Interviewer: The target is a polyketide cyclase from Streptosporangiaceae, or possibly one domain of it, and the starting design is a helical minibinder of 69 residues.

Target sequence: MPELSTSVTVAAQPDAVWAFLRDFNGVGDWHPAMPSSVIEEGCEPDEVGAVRRYAMPDGTLLRERLTAFSDDDRRYSYAIVETTLPLREGSGTIAVDTAPPGGGATITWSVSFLCPPEAERHLEDFMRNVVFGTGMVVLGARFQ

Starting binder: MTKKELKEIIMEYLWYFGTFFAVAPDNPDLIDELYSILKEFYKETDKEKAEKLAEEFKKVAEKLKEAAQ

In silico complex, binder last:
Amino acid sequence: MPELSTSVTVAAQPDAVWAFLRDFNGVGDWHPAMPSSVIEEGCEPDEVGAVRRYAMPDGTLLRERLTAFSDDDRRYSYAIVETTLPLREGSGTIAVDTAPPGGGATITWSVSFLCPPEAERHLEDFMRNVVFGTGMVVLGARFQ
Amino acid sequence: MTKKELKEIIMEYLWYFGTFFAVAPDNPDLIDELYSILKEFYKETDKEKAEKLAEEFKKVAEKLKEAAQ
Repeated sequence: MPELSTSVTVAAQPDAVWAFLRDFNGVGDWHPAMPSSVIEEGCEPDEVGAVRRYAMPDGTLLRERLTAFSDDDRRYSYAIVETTLPLREGSGTIAVDTAPPGGGATITWSVSFLCPPEAERHLEDFMRNVVFGTGMVVLGARFQ
Repeated sequence: MTKKELKEIIMEYLWYFGTFFAVAPDNPDLIDELYSILKEFYKETDKEKAEKLAEEFKKVAEKLKEAAQ
């Protein structure tokens, strides 16, 4: 079961970073590989149980449920409810921590998923190079 | 083109050619080049310069596609 994590340290203060990243429905506003999403059933994007739905340019569908949310800990977690990707279970966490002296914040994005063995390397490389790599570059540039 | 429209083009490249990025371990310099272009694109406020950066992004993405074949 692949478990992947990435992080970037930025000069902006943790609360400012979290005020931006806390929007479960806002990933498409900053991530170069993600389209806009919609929250189903009229839920709030900080409401545990809310589902965000993406329709990707290649026809891929992704529905994810918010499973944990904490402004105090500056983190949220989510899990895949439905997808056309070749994976059966998936979850992720975005967290913002205070950086060590001299800095502002560390953004950490972690994911885990189950997939067929033949798809594992490809999905890991796509997550690493496309999803994590482009995302962290943009967040680093935004909060420098 | 607007910067929003240019972002849509970049997103489409990332999804349609993302499978070629999966072989990027053999092409780390090209991946680093993509990241550098994205960093500059997202900082850029001039429309003409943003268009030029998006064109450079497309060229590097095509190089990765060719290298994977």

Where does the binder sit?

Designer: Across a target helical stretch running from H122 to A141, and the loops around target P32 and D58. Every structure and effect on binding here is a plausible computed guess, and none is measured.

Interviewer: The first candidate has M to R at position 11 and K to R at position 43. Binder M11 lies against target P32 through P35 and P57, and binder K43 against target A141. Does this undermine what the starting design does well?

Designer: No, it is predicted to build on it, and becomes the parent, the design that later candidates modify and are compared with. Both arginines keep those contacts except P32, probably through their long hydrocarbon stems. Binder L38 and K39 also gain target V138 and V137. Neither substitution can take the credit alone.

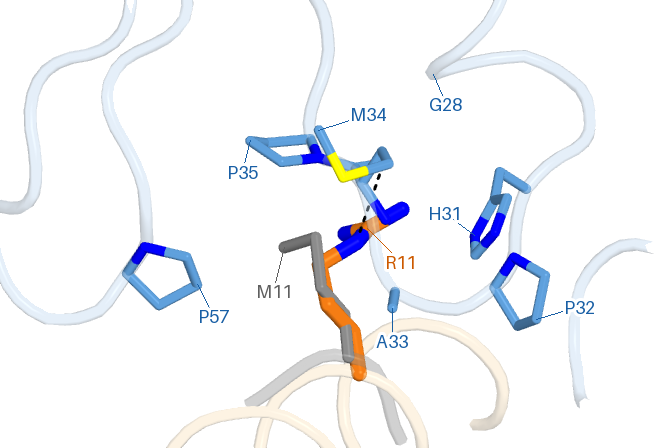
M to R at position 11 near target P32 through P35 and P57, with the old side chain gray, the new one orange and target residues blue. Throughout, dashed lines are the polar contacts of just the one model drawn; the text goes by what most predictions agree on, which may be fewer bonds.

Interviewer: Next is A to M at position 24, in helix 2, where the alanine grazes target N129. How does it stack up?

Designer: Behind the parent in predicted binding. Methionine rests on N129, but binder F21 loses its backbone hydrogen bond to that residue. The extra bulk may displace the helix.

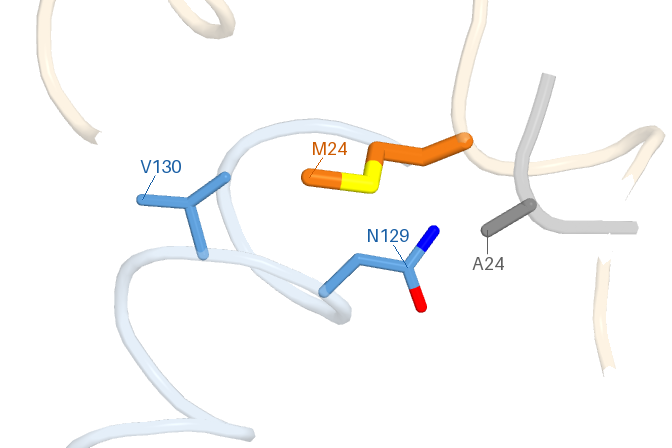
A to M at position 24, beside target N129 and V130.

Interviewer: Now F to A at position 21 and A to G at position 22. The phenylalanine has that backbone bond and touches target V130, while the alanine touches target D125. Keep, cut or indifferent?

Designer: Indifferent. Predicted binding is flat, so the parent stays. Both smaller residues only brush target H122 and D125, suggesting the ring is dispensable.

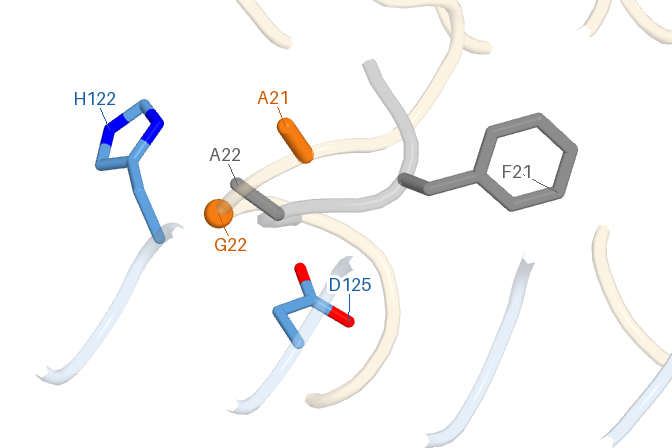
F to A at position 21 and A to G at position 22 near target H122 and D125, with the old binder laid onto the new pose.

Interviewer: Take W to E at position 15, Y to E at position 16 and A to E at position 22. The aromatics hydrogen-bond to the target backbone at A33 and P57 respectively, and both touch target D58. The alanine meets target D125. Does the binder hold on as well?

Designer: No, far less well in the prediction, with no reliable placement. Losing both rings and putting negative charges near aspartates could each contribute.

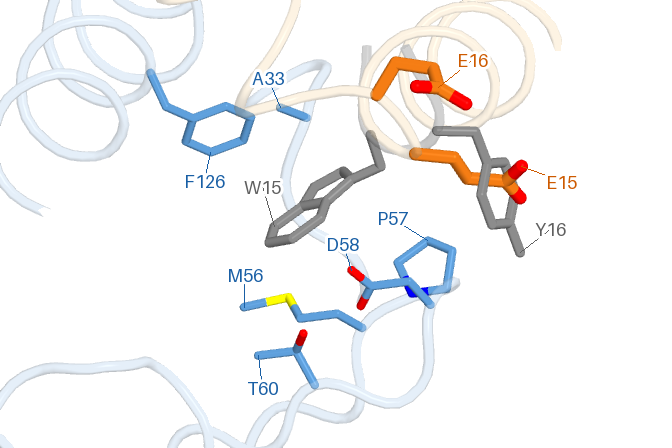
W to E at position 15 and Y to E at position 16, laid onto the parent's pose near target A33, P57 and D58.

Interviewer: Consider R to H at position 11, F to L at position 21 and K to R at position 39. The old residues touch the target's A33 loop, N129 and V130, and V137, respectively. Do these undermine the parent?

Designer: No, the candidate is predicted to keep pace, and the parent stays. It docks differently, with binder H11 on target P32, L21 on target H122, L123 and F126, and R39 hydrogen-bonded to target N129. New contacts may offset lost ones.

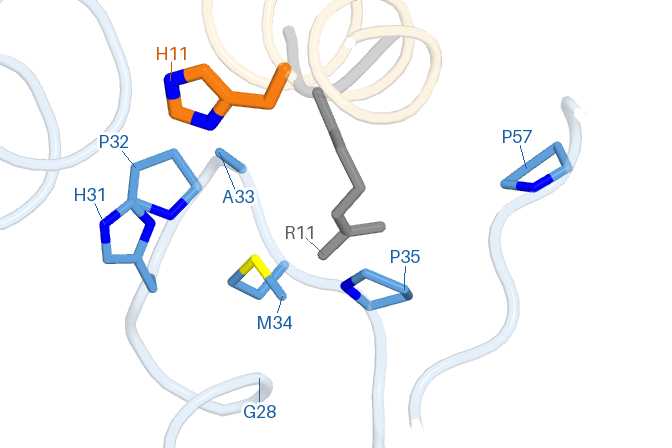
R to H at position 11, near target P32 through P35.

Interviewer: How do A to G at position 22, P to N at position 25 and L to F at position 64 compare? The alanine touches target D125, the proline skims target N129, and the leucine, in helix 4, has no lasting target contact.

Designer: Far behind, by prediction. Binder N25 hydrogen-bonds to D125, but binder F21 loses its bond to N129, and helix 3 loses contacts with target V137 and V138. F64 stays off the target and might disturb the fold, though nothing isolates it.

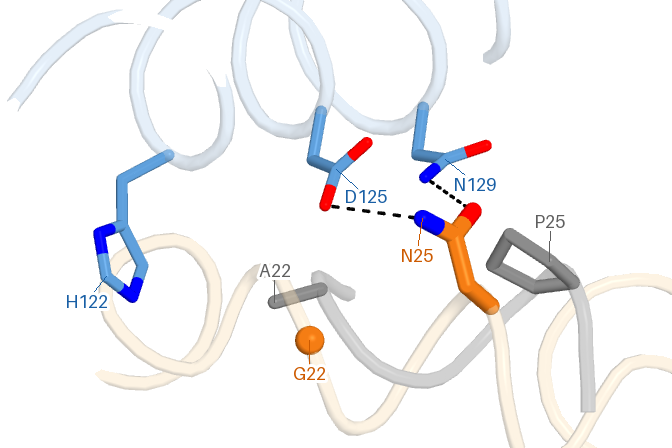
P to N at position 25 and A to G at position 22, near target H122, D125 and N129.

Interviewer: Give me a call on R to V at position 11, F to L at position 21 and L to Q at position 38. The first two meet the target's A33 loop and V130, while the leucine, in helix 3, sits on target P32, T134 and V138.

Designer: Cut, as predicted binding falls sharply. The binder shifts, its L21 has no stable contact, its Q38 hardly reaches the target, and its L14 loses P32 and T134. That disrupted packing may explain the drop.

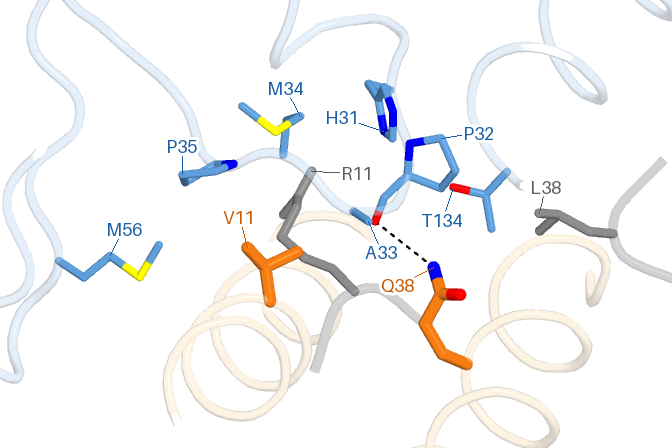
R to V at position 11 and L to Q at position 38, near target P32, A33 and T134.

Interviewer: What about R to K at position 11, L to Y at position 38 and Y to I at position 42? The arginine lines the target's A33 loop, and the other two share target P32 and V138. Is the hold as good?

Designer: No, it is expected to be much weaker. In a different pose, binder K11 touches P32, while Y38 and I42 both meet target T134 and leave V138. Exchanging large and small side chains probably spoils the fit.

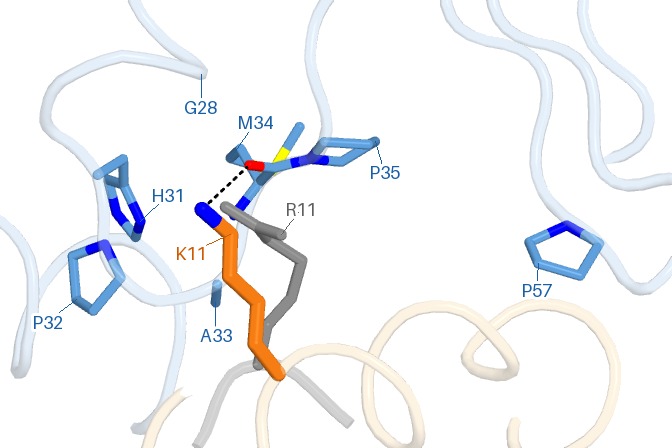
R to K at position 11, near target P32 through P35.

Interviewer: Now T to Q at position 19, F to A at position 21 and A to G at position 22. The threonine has no consistent target contact, and the others meet target N129, V130 and D125. Does this undermine the parent?

Designer: No, it improves predicted binding and becomes the parent. Binder A21 rests on D125, A24 on N129, and F17 on N129 and V130. The substitutions at 21 and 22 were neutral without Q19, so glutamine seems to tip the balance. It only brushes target H122, so its effect may be indirect.

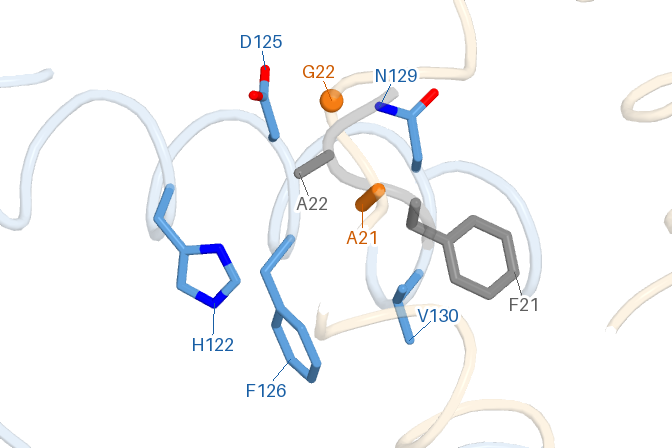
F to A at position 21 and A to G at position 22, near target D125, N129 and V130.

Interviewer: How do A to M at position 24 and L to I at position 38 stack up? The alanine now rests on target N129, and the leucine on target P32, T134 and V138.

Designer: Far behind in the prediction. Binder I38 keeps only T134. M24 covers target N129 and V130, which binder F17 loses. Methionine may crowd out that ring, though isoleucine's branched shape could also matter.

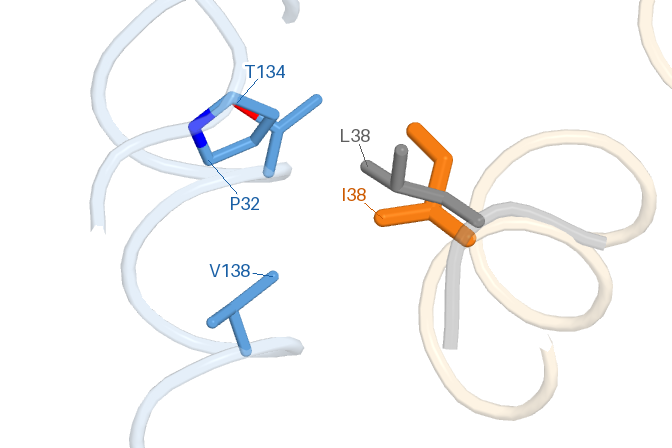
L to I at position 38, beside target P32, T134 and V138.

Interviewer: Your call on P to N at position 25 alone? In this parent the proline makes no regular target contact.

Designer: Keep. Predicted binding improves, making this the parent. Binder N25 hydrogen-bonds to target D125 and N129, and binder A21 gains a backbone bond to N129. An amide can both donate and accept hydrogen bonds, which likely suits this polar patch. Its earlier poor showing may reflect the residues around it.

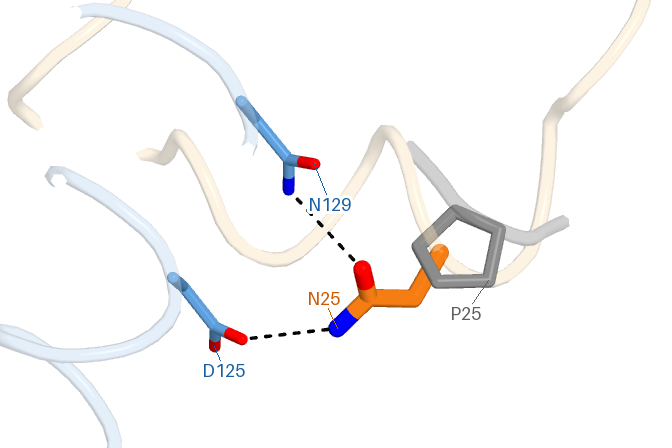
P to N at position 25, beside target D125 and N129.

Interviewer: With G to L at position 18, where glycine lightly touches target H122, F126 and V130, does the binder hold on as well?

Designer: No, predicted binding is far weaker, even though leucine meets F126 and its backbone hydrogen-bonds to H122. The contacts don't explain this, but glycine may allow a closer approach.

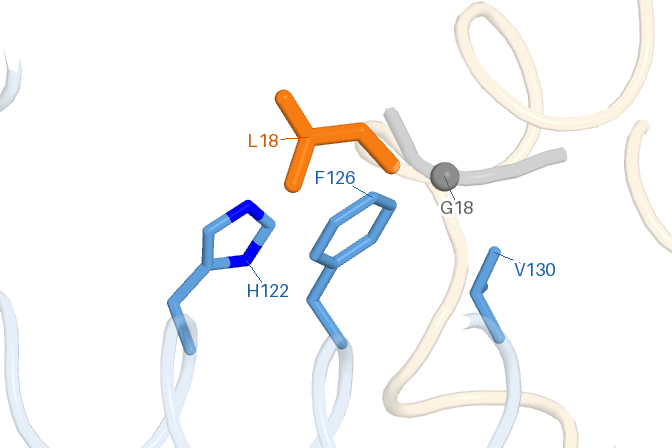
G to L at position 18, near target H122, F126 and V130.

Interviewer: Do R to W at position 11 and L to H at position 14 undermine the parent? The arginine touches target A33 and P35, and the leucine target P32, A33 and T134.

Designer: Yes, severely, in the prediction. The binder shifts and its H14 moves to target F126. Binder W11 takes the A33 backbone bond and target M56 contact that binder W15 loses, so the tryptophans may compete.

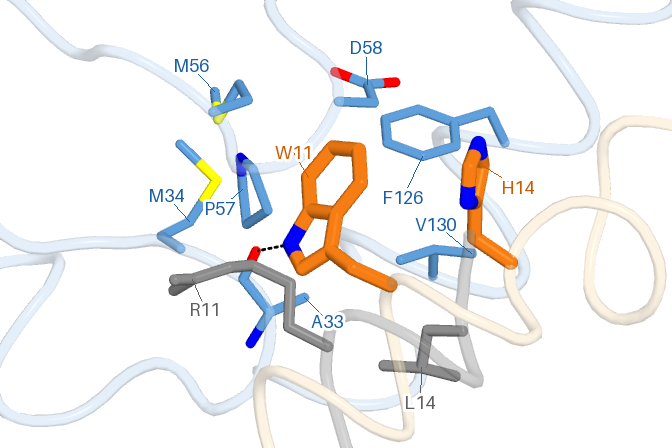
R to W at position 11 and L to H at position 14 near target A33, M56 and F126, with the old binder laid onto the new pose.

Interviewer: How does L to S at position 38 compare, given leucine's contacts with target P32, T134 and V138?

Designer: Roughly level in predicted binding, so the parent stays. Serine makes no persistent contact and the binder docks differently. Leucine may therefore matter for this particular pose more than for binding in general.

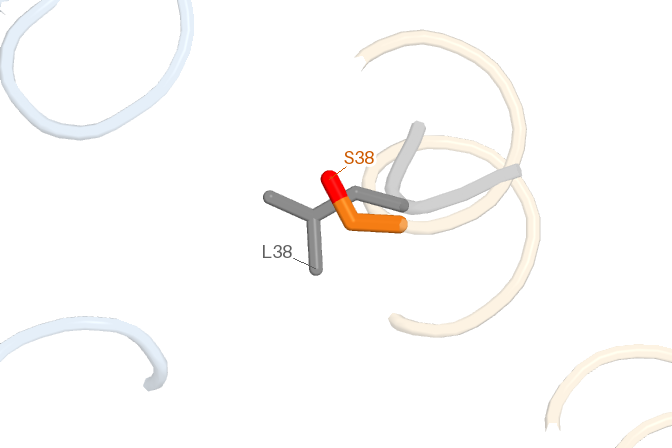
L to S at position 38, with the old binder laid onto the new pose and no target residue close enough to draw.

Interviewer: Keep, cut or indifferent on A to G at position 21? The alanine touches target D125, and its backbone bonds to target N129.

Designer: Cut, since predicted binding drops steeply. Glycine only skims target H122 and D125, and the N129 bond is gone. Consecutive glycines at binder positions 21 and 22 probably loosen helix 2.

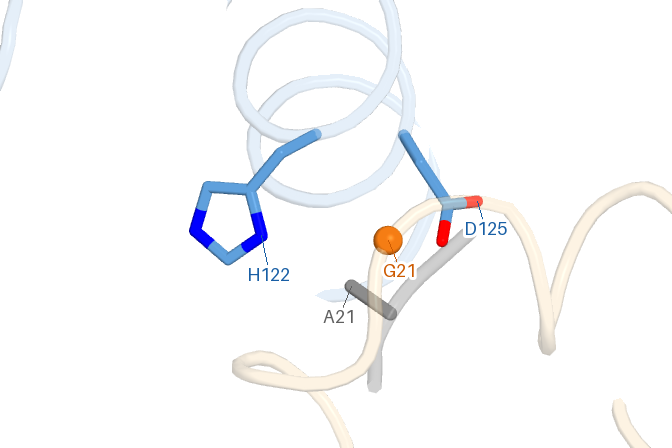
A to G at position 21 near target H122 and D125, with the old binder laid onto the new pose.

Interviewer: Take W to K at position 15 and A to R at position 21. The tryptophan bonds to the target's A33 backbone and touches target M56 and D58, while the alanine meets target D125 and N129. Does the binder still hold?

Designer: Far less well, by prediction, and no dependable pose emerges. Positive charges near those aspartates apparently cannot replace the ring's fit, though arginine's bulk may share the blame.

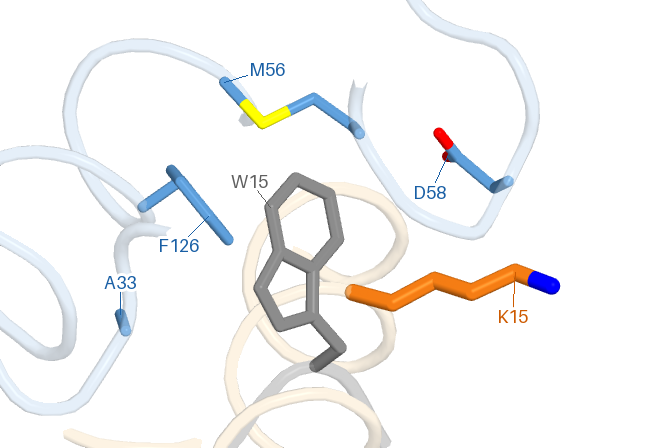
W to K at position 15, laid onto the parent's pose near target A33, M56 and D58.

Interviewer: Do W to G at position 15, G to I at position 22 and L to F at position 38 undermine the parent? The old residues meet target A33, M56 and D58, graze target D125 and N129, and touch target P32, T134 and V138, respectively.

Designer: Yes, heavily, according to the prediction, which cannot place the binder with confidence. Every candidate lacking binder W15 behaves this way, suggesting it is an anchor, although it is never replaced alone.

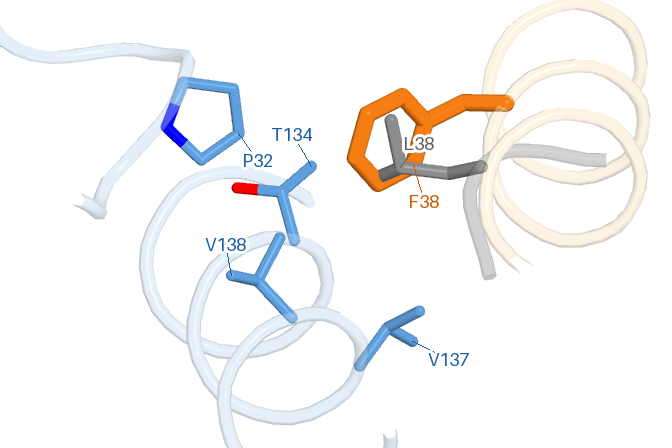
L to F at position 38, near target P32, T134, V137 and V138.

Interviewer: Which design is best overall?

Designer: The current parent, carrying R11, Q19, A21, G22, N25 and R43. It is predicted to bind far better than the start, with a confidently modelled interface.

Final binder: MTKKELKEIIREYLWYFGQFAGVANDNPDLIDELYSILKEFYRETDKEKAEKLAEEFKKVAEKLKEAAQ

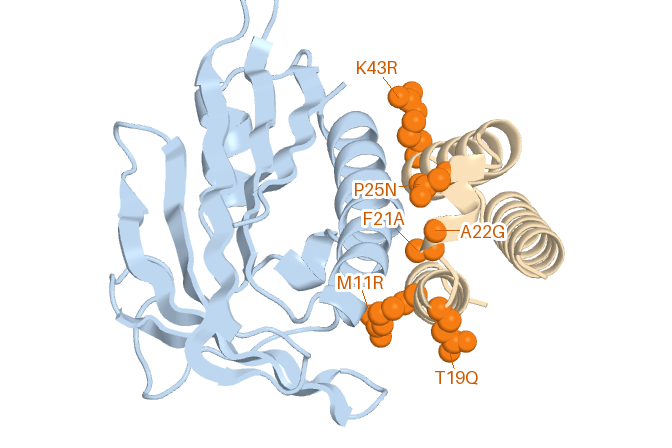
The final complex, with the target pale blue, the binder pale orange and side chains that differ from the start as orange spheres.

Interviewer: So what does this target want?

Designer: In helix 1, the predictions favor R11 and a nonpolar L14 against the target's A33 loop, W15 bonding to that loop's backbone, and an aromatic F17 over target V130, along with G18 and Q19. In helix 2 they favor alanines at 21 and 24, with N25 bridging target D125 and N129. In helix 3, Y35 bonds to the N129 backbone, L38 and Y42 cover target P32 and V138, and the long side chains of K39 and R43 reach target V137 and A141.

They disfavor bulk at binder positions 18 and 24, glycine at both 21 and 22, and combinations that remove W15.